Designing a minibinder against a type-5 uracil-DNA glycosylase

Our target is a bacterial type-5 uracil-DNA glycosylase, or possibly one domain of it, from a class of enzymes that remove uracil from DNA. The site combines a beta strand with a neighbouring helix and nearby loops.

Here is the target: MREKKSEALADHQPWAALQAEIVACRRCPRLVAWREAVAQQKVARFCDQLYWGRPVPGFGDVQARLWVIGLAPAAHGGNRTGRVFTGDPSGDWLFRALRRARFANQPISLHREDGLQLRDCYISAVMRCAPPQNRPTAAEAKTCLGYLRQELELLTQVRVILALDHNHMPWP

And here is our 72-residue starting binder: DRDFYIIFVDRYDRDRDRDRDRDRDRDRLVVRVIDYRGDRPTVTEHRFAANPSSMIRVILIAVELMRAAPDR

The two are predicted to dock like this:
Amino acid sequence: MREKKSEALADHQPWAALQAEIVACRRCPRLVAWREAVAQQKVARFCDQLYWGRPVPGFGDVQARLWVIGLAPAAHGGNRTGRVFTGDPSGDWLFRALRRARFANQPISLHREDGLQLRDCYISAVMRCAPPQNRPTAAEAKTCLGYLRQELELLTQVRVILALDHNHMPWP
Amino acid sequence: DRDFYIIFVDRYDRDRDRDRDRDRDRDRLVVRVIDYRGDRPTVTEHRFAANPSSMIRVILIAVELMRAAPDR
Repeated sequence: MREKKSEALADHQPWAALQAEIVACRRCPRLVAWREAVAQQKVARFCDQLYWGRPVPGFGDVQARLWVIGLAPAAHGGNRTGRVFTGDPSGDWLFRALRRARFANQPISLHREDGLQLRDCYISAVMRCAPPQNRPTAAEAKTCLGYLRQELELLTQVRVILALDHNHMPWP
Repeated sequence: DRDFYIIFVDRYDRDRDRDRDRDRDRDRLVVRVIDYRGDRPTVTEHRFAANPSSMIRVILIAVELMRAAPDR
């Protein structure tokens, strides 16, 4: 039993390592400064909350066939809640649609411990840190893209990628 | 070895302040489905009104693509 259990845990190690690397990342000084400043200053409606203020990892089913990719966490959305598409109105219609199509167990996403579970769907963003004005530089995007590539290597069952482009979406 | 589709969702005709929103009712989601399963990528385009209900339409396109399997 111990040997089998250890082997099973090793099979999930690459995801744990990627998540830890993302959350600990400080490679873009401008984005680090911004995400942390926003998390300290806050806005009035969230002034009593503890912000995540760190890079935001992806979440969902690691065996997913559907991968939803956003551009970046919002300053008072994912940067506050620690979950992509969570904490501002721009993500609400995504989760309702995911529930209707049976990719989610509930139609809302409020915070990391609200019971939301994705089935056959994984969600992440190109940028892991909230950028000023929702506009990362090209160099910052290139630097951060490495995490998306690592996710692609681990998401071996993905058949459809849904990329939500920032150019014309209210959400970043 | 991996064959997949990419669906890009772009909001058309915006991102300027200018009177370019002359026809705000023309805000559209332009959905491009790129099929990478063949020798060269092929592109299919759909246009929807830019509103929350269009997201379920986009997700349903993804569901159809996942069901189609490599060789229906």

The binder's first strand pairs with the target's backbone at Arg159, Ile161 and Ala163, while its second helix lies across target Trp93, Ala97 and Phe103. Every structure and every effect on binding here is computed, not measured. Each step makes one or more replacements in the working design, meaning the best so far.

1. If Asp23Arg is engineered into this binder, the target is predicted to find it an essentially unchanged partner. Position 23 sits in the binder's first helix, where neither side chain makes lasting contact with the target. We keep the starting design.

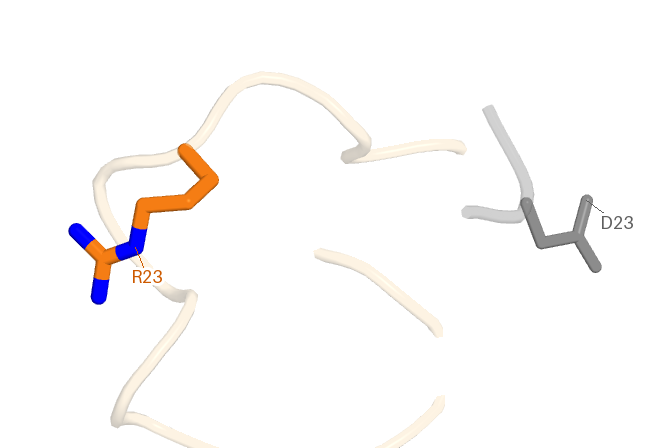
Asp23Arg, with the old binder laid onto the new pose, the old side chain gray and the new orange; target residues, blue elsewhere, are too distant to draw. Each close-up shows one of several predicted models, with close polar atoms joined by dashes; the discussion ignores those that don't recur across predictions.

2. The Tyr5Phe variant shows improved predicted binding. Both first-strand residues form backbone hydrogen bonds with target Arg159 and Ile161 and rest against Val160, so the contacts don't explain the gain. Perhaps the ring suits its nonpolar neighbour better without a hydroxyl. Phe5 joins the working design.

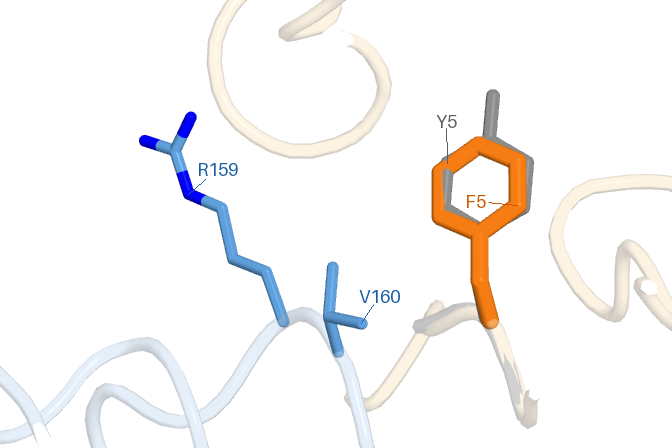
Tyr5Phe beside target Arg159 and Val160.

3. The modelled interaction of the Phe4Lys/Asp10Ala/Ile56Leu variant loses a great deal of strength against the working design. Binder Phe4 lies against target Arg159 and Ile161, whereas lysine only grazes the like-charged arginine. The binder shifts, and its Phe5 loses both backbone bonds, although Ala10 pairs with target Ala163 and Asp165. On the helix, Leu56 keeps isoleucine's partners. Disturbed strand pairing is a plausible cause, and we discard the set.

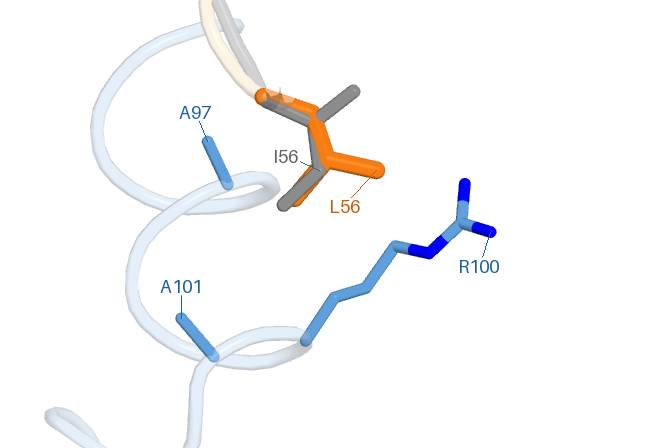
Ile56Leu with target Ala97, Arg100 and Ala101.

4. The Ile7Leu/Asp10Glu/Ala69Gly variant, built from the working design, is predicted to be neither stronger nor weaker. Binder Leu7 keeps the strand pairing and the contact with target Leu162 but gives up Val160. Glu10 puts negative charge near target Asp165, and loop position 69 still only brushes target Arg159. We keep none of them.

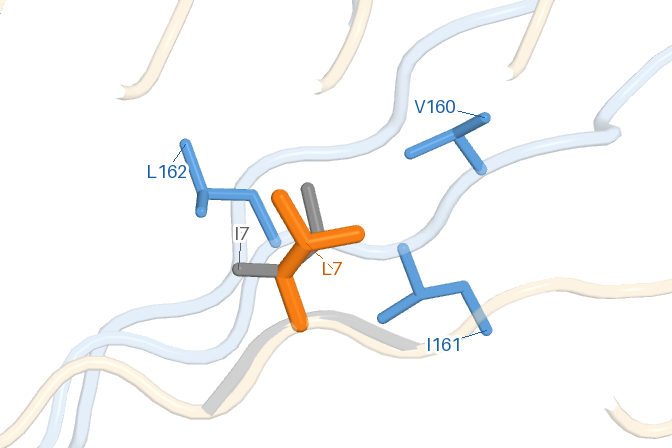
Ile7Leu with target Val160, Ile161 and Leu162.

5. If Asp10Ile/Ile59Thr/Met66Phe is engineered in, the target is expected to find the binder a far looser partner. Ile10 reaches target Asn167, but on the binder's helix Thr59 loses target Phe103, and Phe66 loses target Leu66. The whole binder moves. A polar threonine or a rigid ring may fit this hydrophobic surface poorly, though we can't separate their effects. The set is dropped.

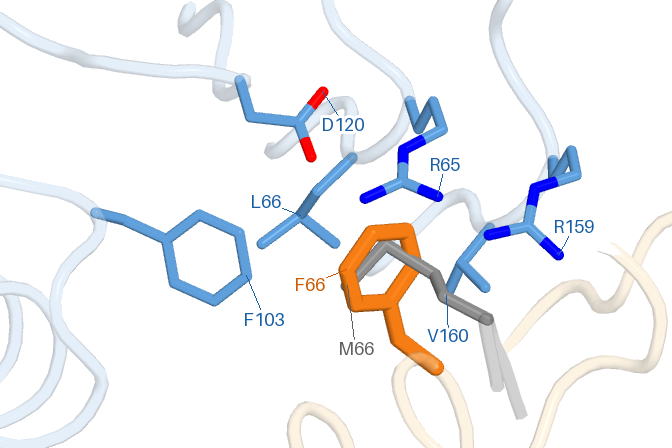
Met66Phe among target Arg65, Leu66, Phe103 and Val160.

6. The Phe5Ser/Ile7Lys/Met66Arg variant shows greatly reduced predicted binding. All three original side chains touch target Val160, with Ile7 also meeting target Leu162 and Met66 meeting target Phe103. The variant can't be placed reliably, so its contacts are unknown. Putting a small polar group and two charges into a hydrophobic cluster is probably too costly, and we leave them behind.

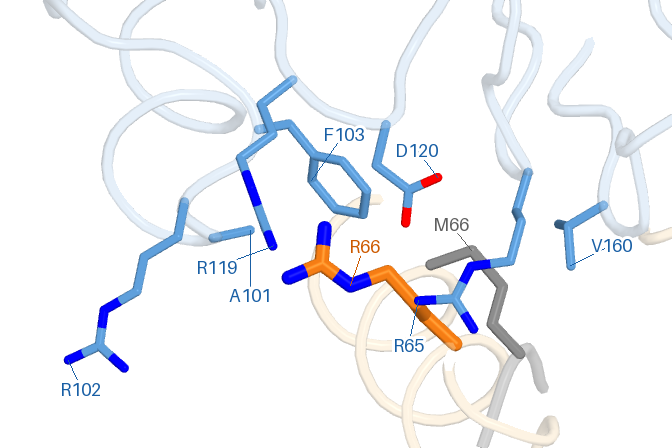
Met66Arg with target Arg65, Phe103, Asp120 and Val160.

7. The modelled interaction of the Ile56Leu variant gains strength over the working design. Either side chain sits against target Ala97 and Arg100. Elsewhere, binder Val9 gains a backbone bond to target Asp165, while binder Arg11 and Met55 shed some contacts. Leucine generally suits helices better and may seat this one more comfortably. We carry it forward, and the loss in step 3 now points to the other replacements or to the combination.

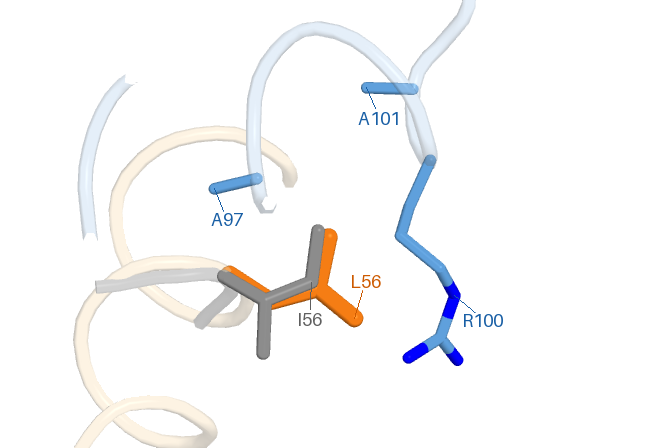
Ile56Leu beside target Ala97, Arg100 and Ala101.

8. Built from that working design, the Arg11Tyr/Leu29Phe/Ile59Val variant is computed to be neither stronger nor weaker. Phe29, on the binder's second strand, newly reaches target Trp93, while Tyr11 only skims target Asp165. Val59 keeps target Ala97 and Phe103 and adds Leu98, but binder Phe4 loses target Ile161. Gains and losses may cancel, and we adopt nothing.

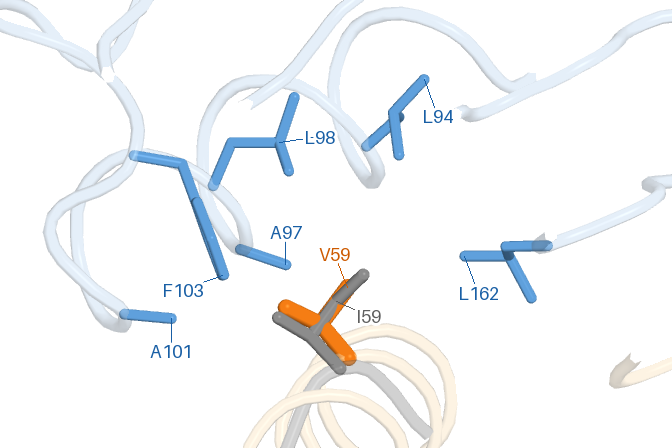
Ile59Val among target Ala97, Leu98, Phe103 and Leu162.

9. If Phe5Leu is engineered in, the target is predicted to find the binder a looser partner. The backbone bonds survive, but leucine no longer rests on target Val160, and binder Phe4 moves from target Arg159 to Leu152 and Val158. Together with the tyrosine result, this suggests that position 5 benefits from a ring's reach without a polar tip. Phe5 stays.

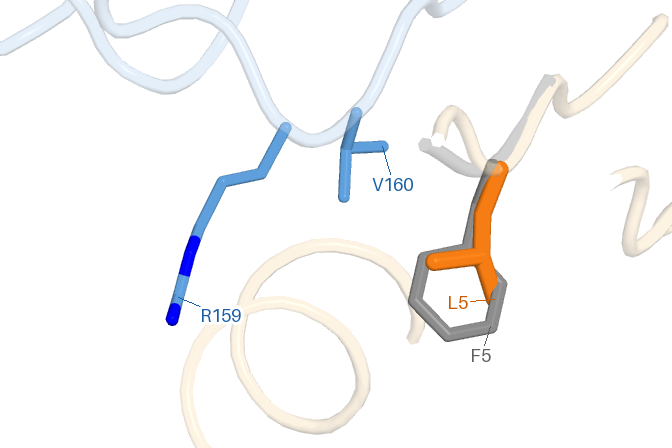
Phe5Leu beside target Arg159 and Val160.

10. The Phe8His variant shows essentially unchanged predicted binding. Phenylalanine on the binder's first strand leans on target Ala163, which the smaller, more polar histidine hardly reaches. That contact seems to contribute little, and we retain Phe8.

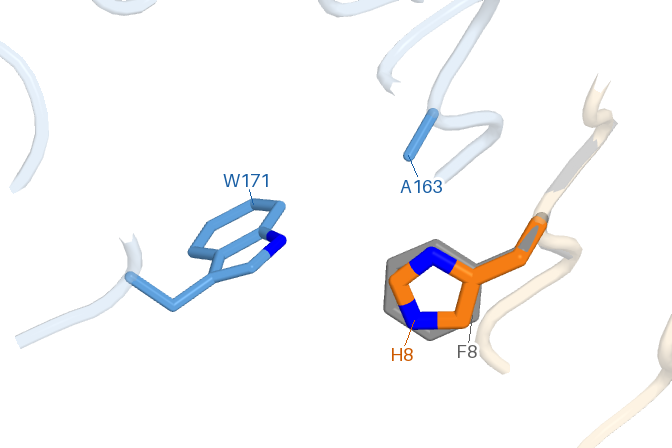
Phe8His with target Ala163 and Trp171.

11. The computed interaction of the Met55Gln variant loses strength against the working design. From the binder's helix, methionine touches target Trp93 and Ala97, and glutamine keeps only Trp93. Binder Pro52 also loses that tryptophan, and binder Phe4 loses target Ile161. The two side chains are similar in length, so the amide's polarity is the likely problem. We keep Met55.

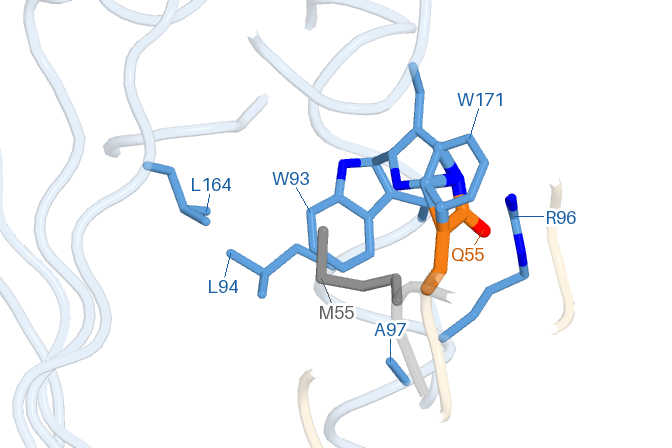
Met55Gln among target Trp93, Leu94 and Ala97.

12. The Leu29Phe variant, built from the working design, is predicted to be neither stronger nor weaker. Leucine has no persistent partner, whereas the ring meets target Trp93, and binder Ile59 picks up target Leu98. Extra contact need not bring a gain, and the working design stands.

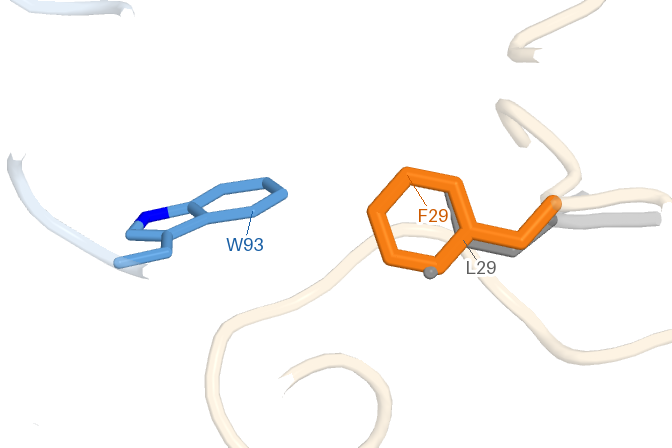
Leu29Phe beside target Trp93.

13. If Asp1Ser/Asp3Ile/Leu29Phe is engineered in, the target is expected to find the binder a tighter partner. The two aspartates make little or no contact. Now Ser1 hydrogen-bonds to the backbone of target Leu155 and touches Thr156, while Ile3 lies against the target's nonpolar Val158 and Ile161. Binder Phe4 trades its contact with target Ile161 for a backbone bond to Arg159, and Phe29 again meets target Trp93. Since Leu29Phe alone is neutral, the N-terminal pair probably matters, perhaps with the ring's help. All three go forward.

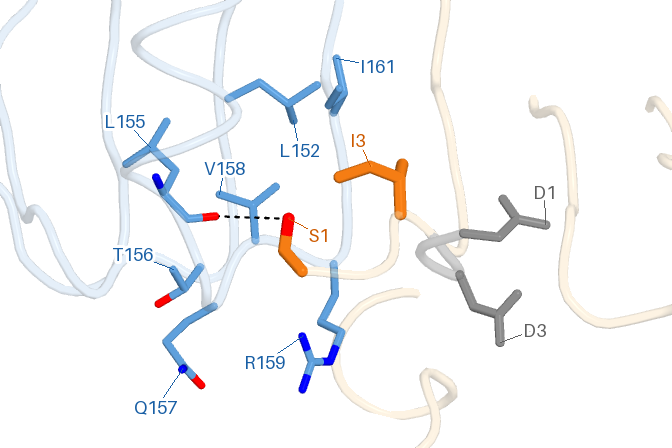
Asp3Ile and Asp1Ser with target Leu155, Thr156, Val158 and Ile161.

14. The Arg11Tyr variant shows about the same predicted binding as the new working design. Arginine's backbone hydrogen bond with target Asp165 gives way to a glancing touch, and binder Asp10 loses its bond to target His166. This end of the strand appears tolerant, and Arg11 stays.

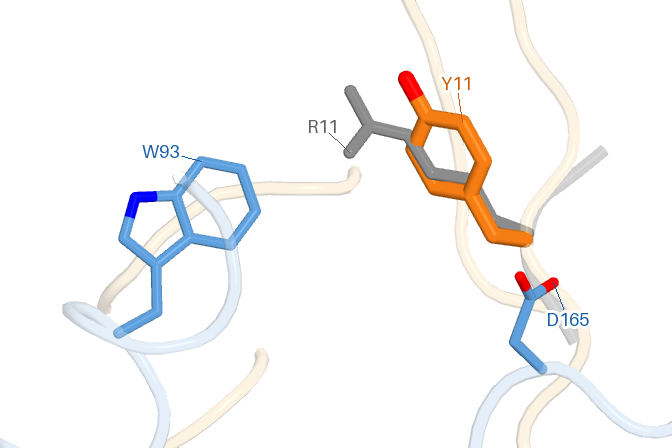
Arg11Tyr with target Trp93 and Asp165.

15. The modelled interaction of the Asp21Thr variant keeps roughly the strength of the working design. Neither residue engages the target from the first helix. Binder Ile6 loses target Trp171 at no evident cost, and we keep Asp21.

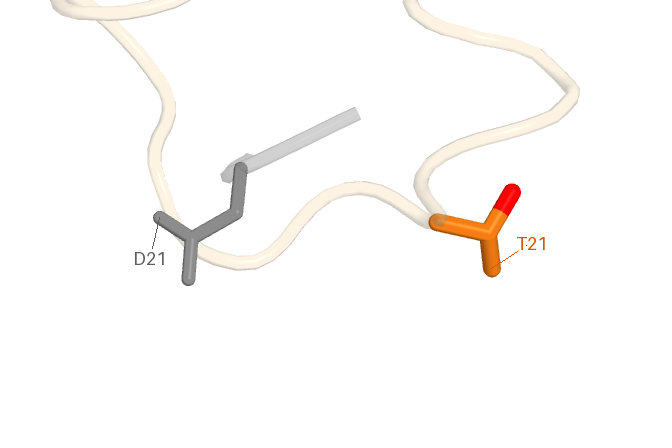
Asp21Thr, with the old binder laid onto the new pose and no target residue near enough to draw.

16. Built from the working design, the Ile3Val/Tyr12Arg/Leu65Lys variant is predicted to be neither stronger nor weaker. The shorter Val3 holds target Ile161 but lets go of Val158. Arg12 has no stable contact and Lys65 only grazes target Val160, like the residues they replace, so their charges can presumably stay in water. We pass over this set.

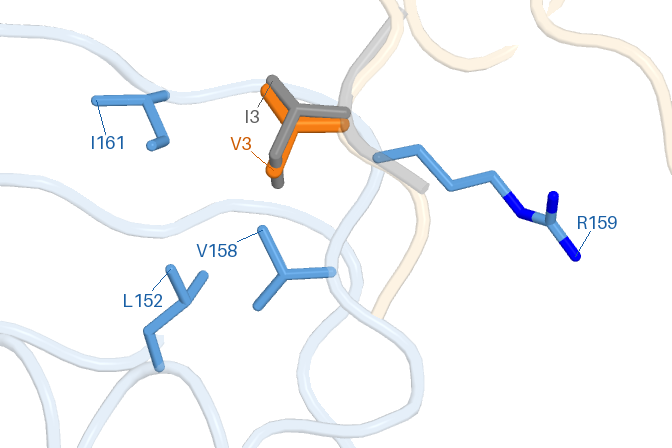
Ile3Val with target Leu152, Val158, Arg159 and Ile161.

17. If Met66Leu is engineered in, the target is predicted to find the binder much the same partner. Leucine retains target Arg65, Phe103 and Val160 but loses the target's own Leu66. Phenylalanine loses that contact too, so this loss alone is unlikely to explain step 5. Met66 remains.

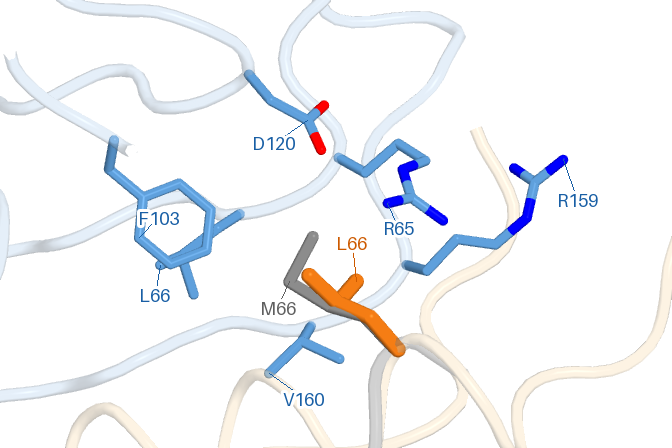
Met66Leu among target Arg65, Leu66, Phe103 and Val160.

Our best design therefore comes from step 13 and carries Asp1Ser/Asp3Ile/Tyr5Phe/Leu29Phe/Ile56Leu. Its interface is modelled with confidence, and it is predicted to bind far better than the starting design.

Here is its sequence: SRIFFIIFVDRYDRDRDRDRDRDRDRDRFVVRVIDYRGDRPTVTEHRFAANPSSMLRVILIAVELMRAAPDR

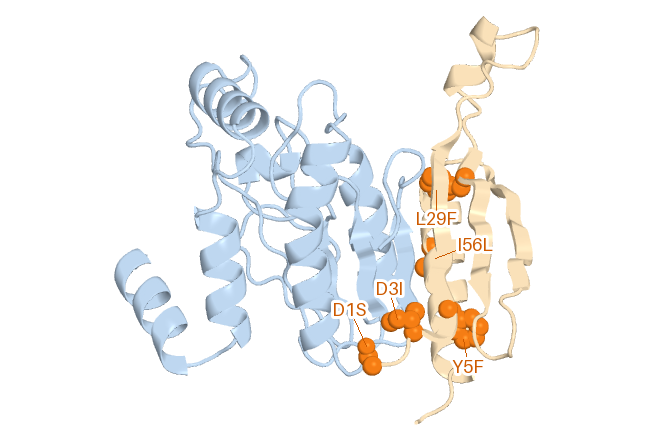
The final complex, with the target pale blue, the binder pale orange and side chains that differ from the start as orange spheres.

So what does this target want? The predictions favor a binder strand paired along target Arg159 to Asp165, with nonpolar side chains over it. On the binder, that means phenylalanine at 5 ahead of tyrosine or leucine, a retained Phe4, and aliphatic residues at 3 and 7. Serine at 1, isoleucine at 3 and phenylalanine at 29 are favored as a group.

On the binder's second helix, they favor methionine at 55 against target Trp93, leucine at 56 against target Ala97 and Arg100, and nonpolar side chains around target Phe103: isoleucine or perhaps valine at 59, and methionine or leucine at 66. Binder positions 8, 11, 21 and 23 appear indifferent to the replacements tried. The predictions argue against disturbing the strand pairing and against polar or charged side chains at binder positions 4, 5, 7, 55, 59 and 66, though much of that warning rests on replacements made together.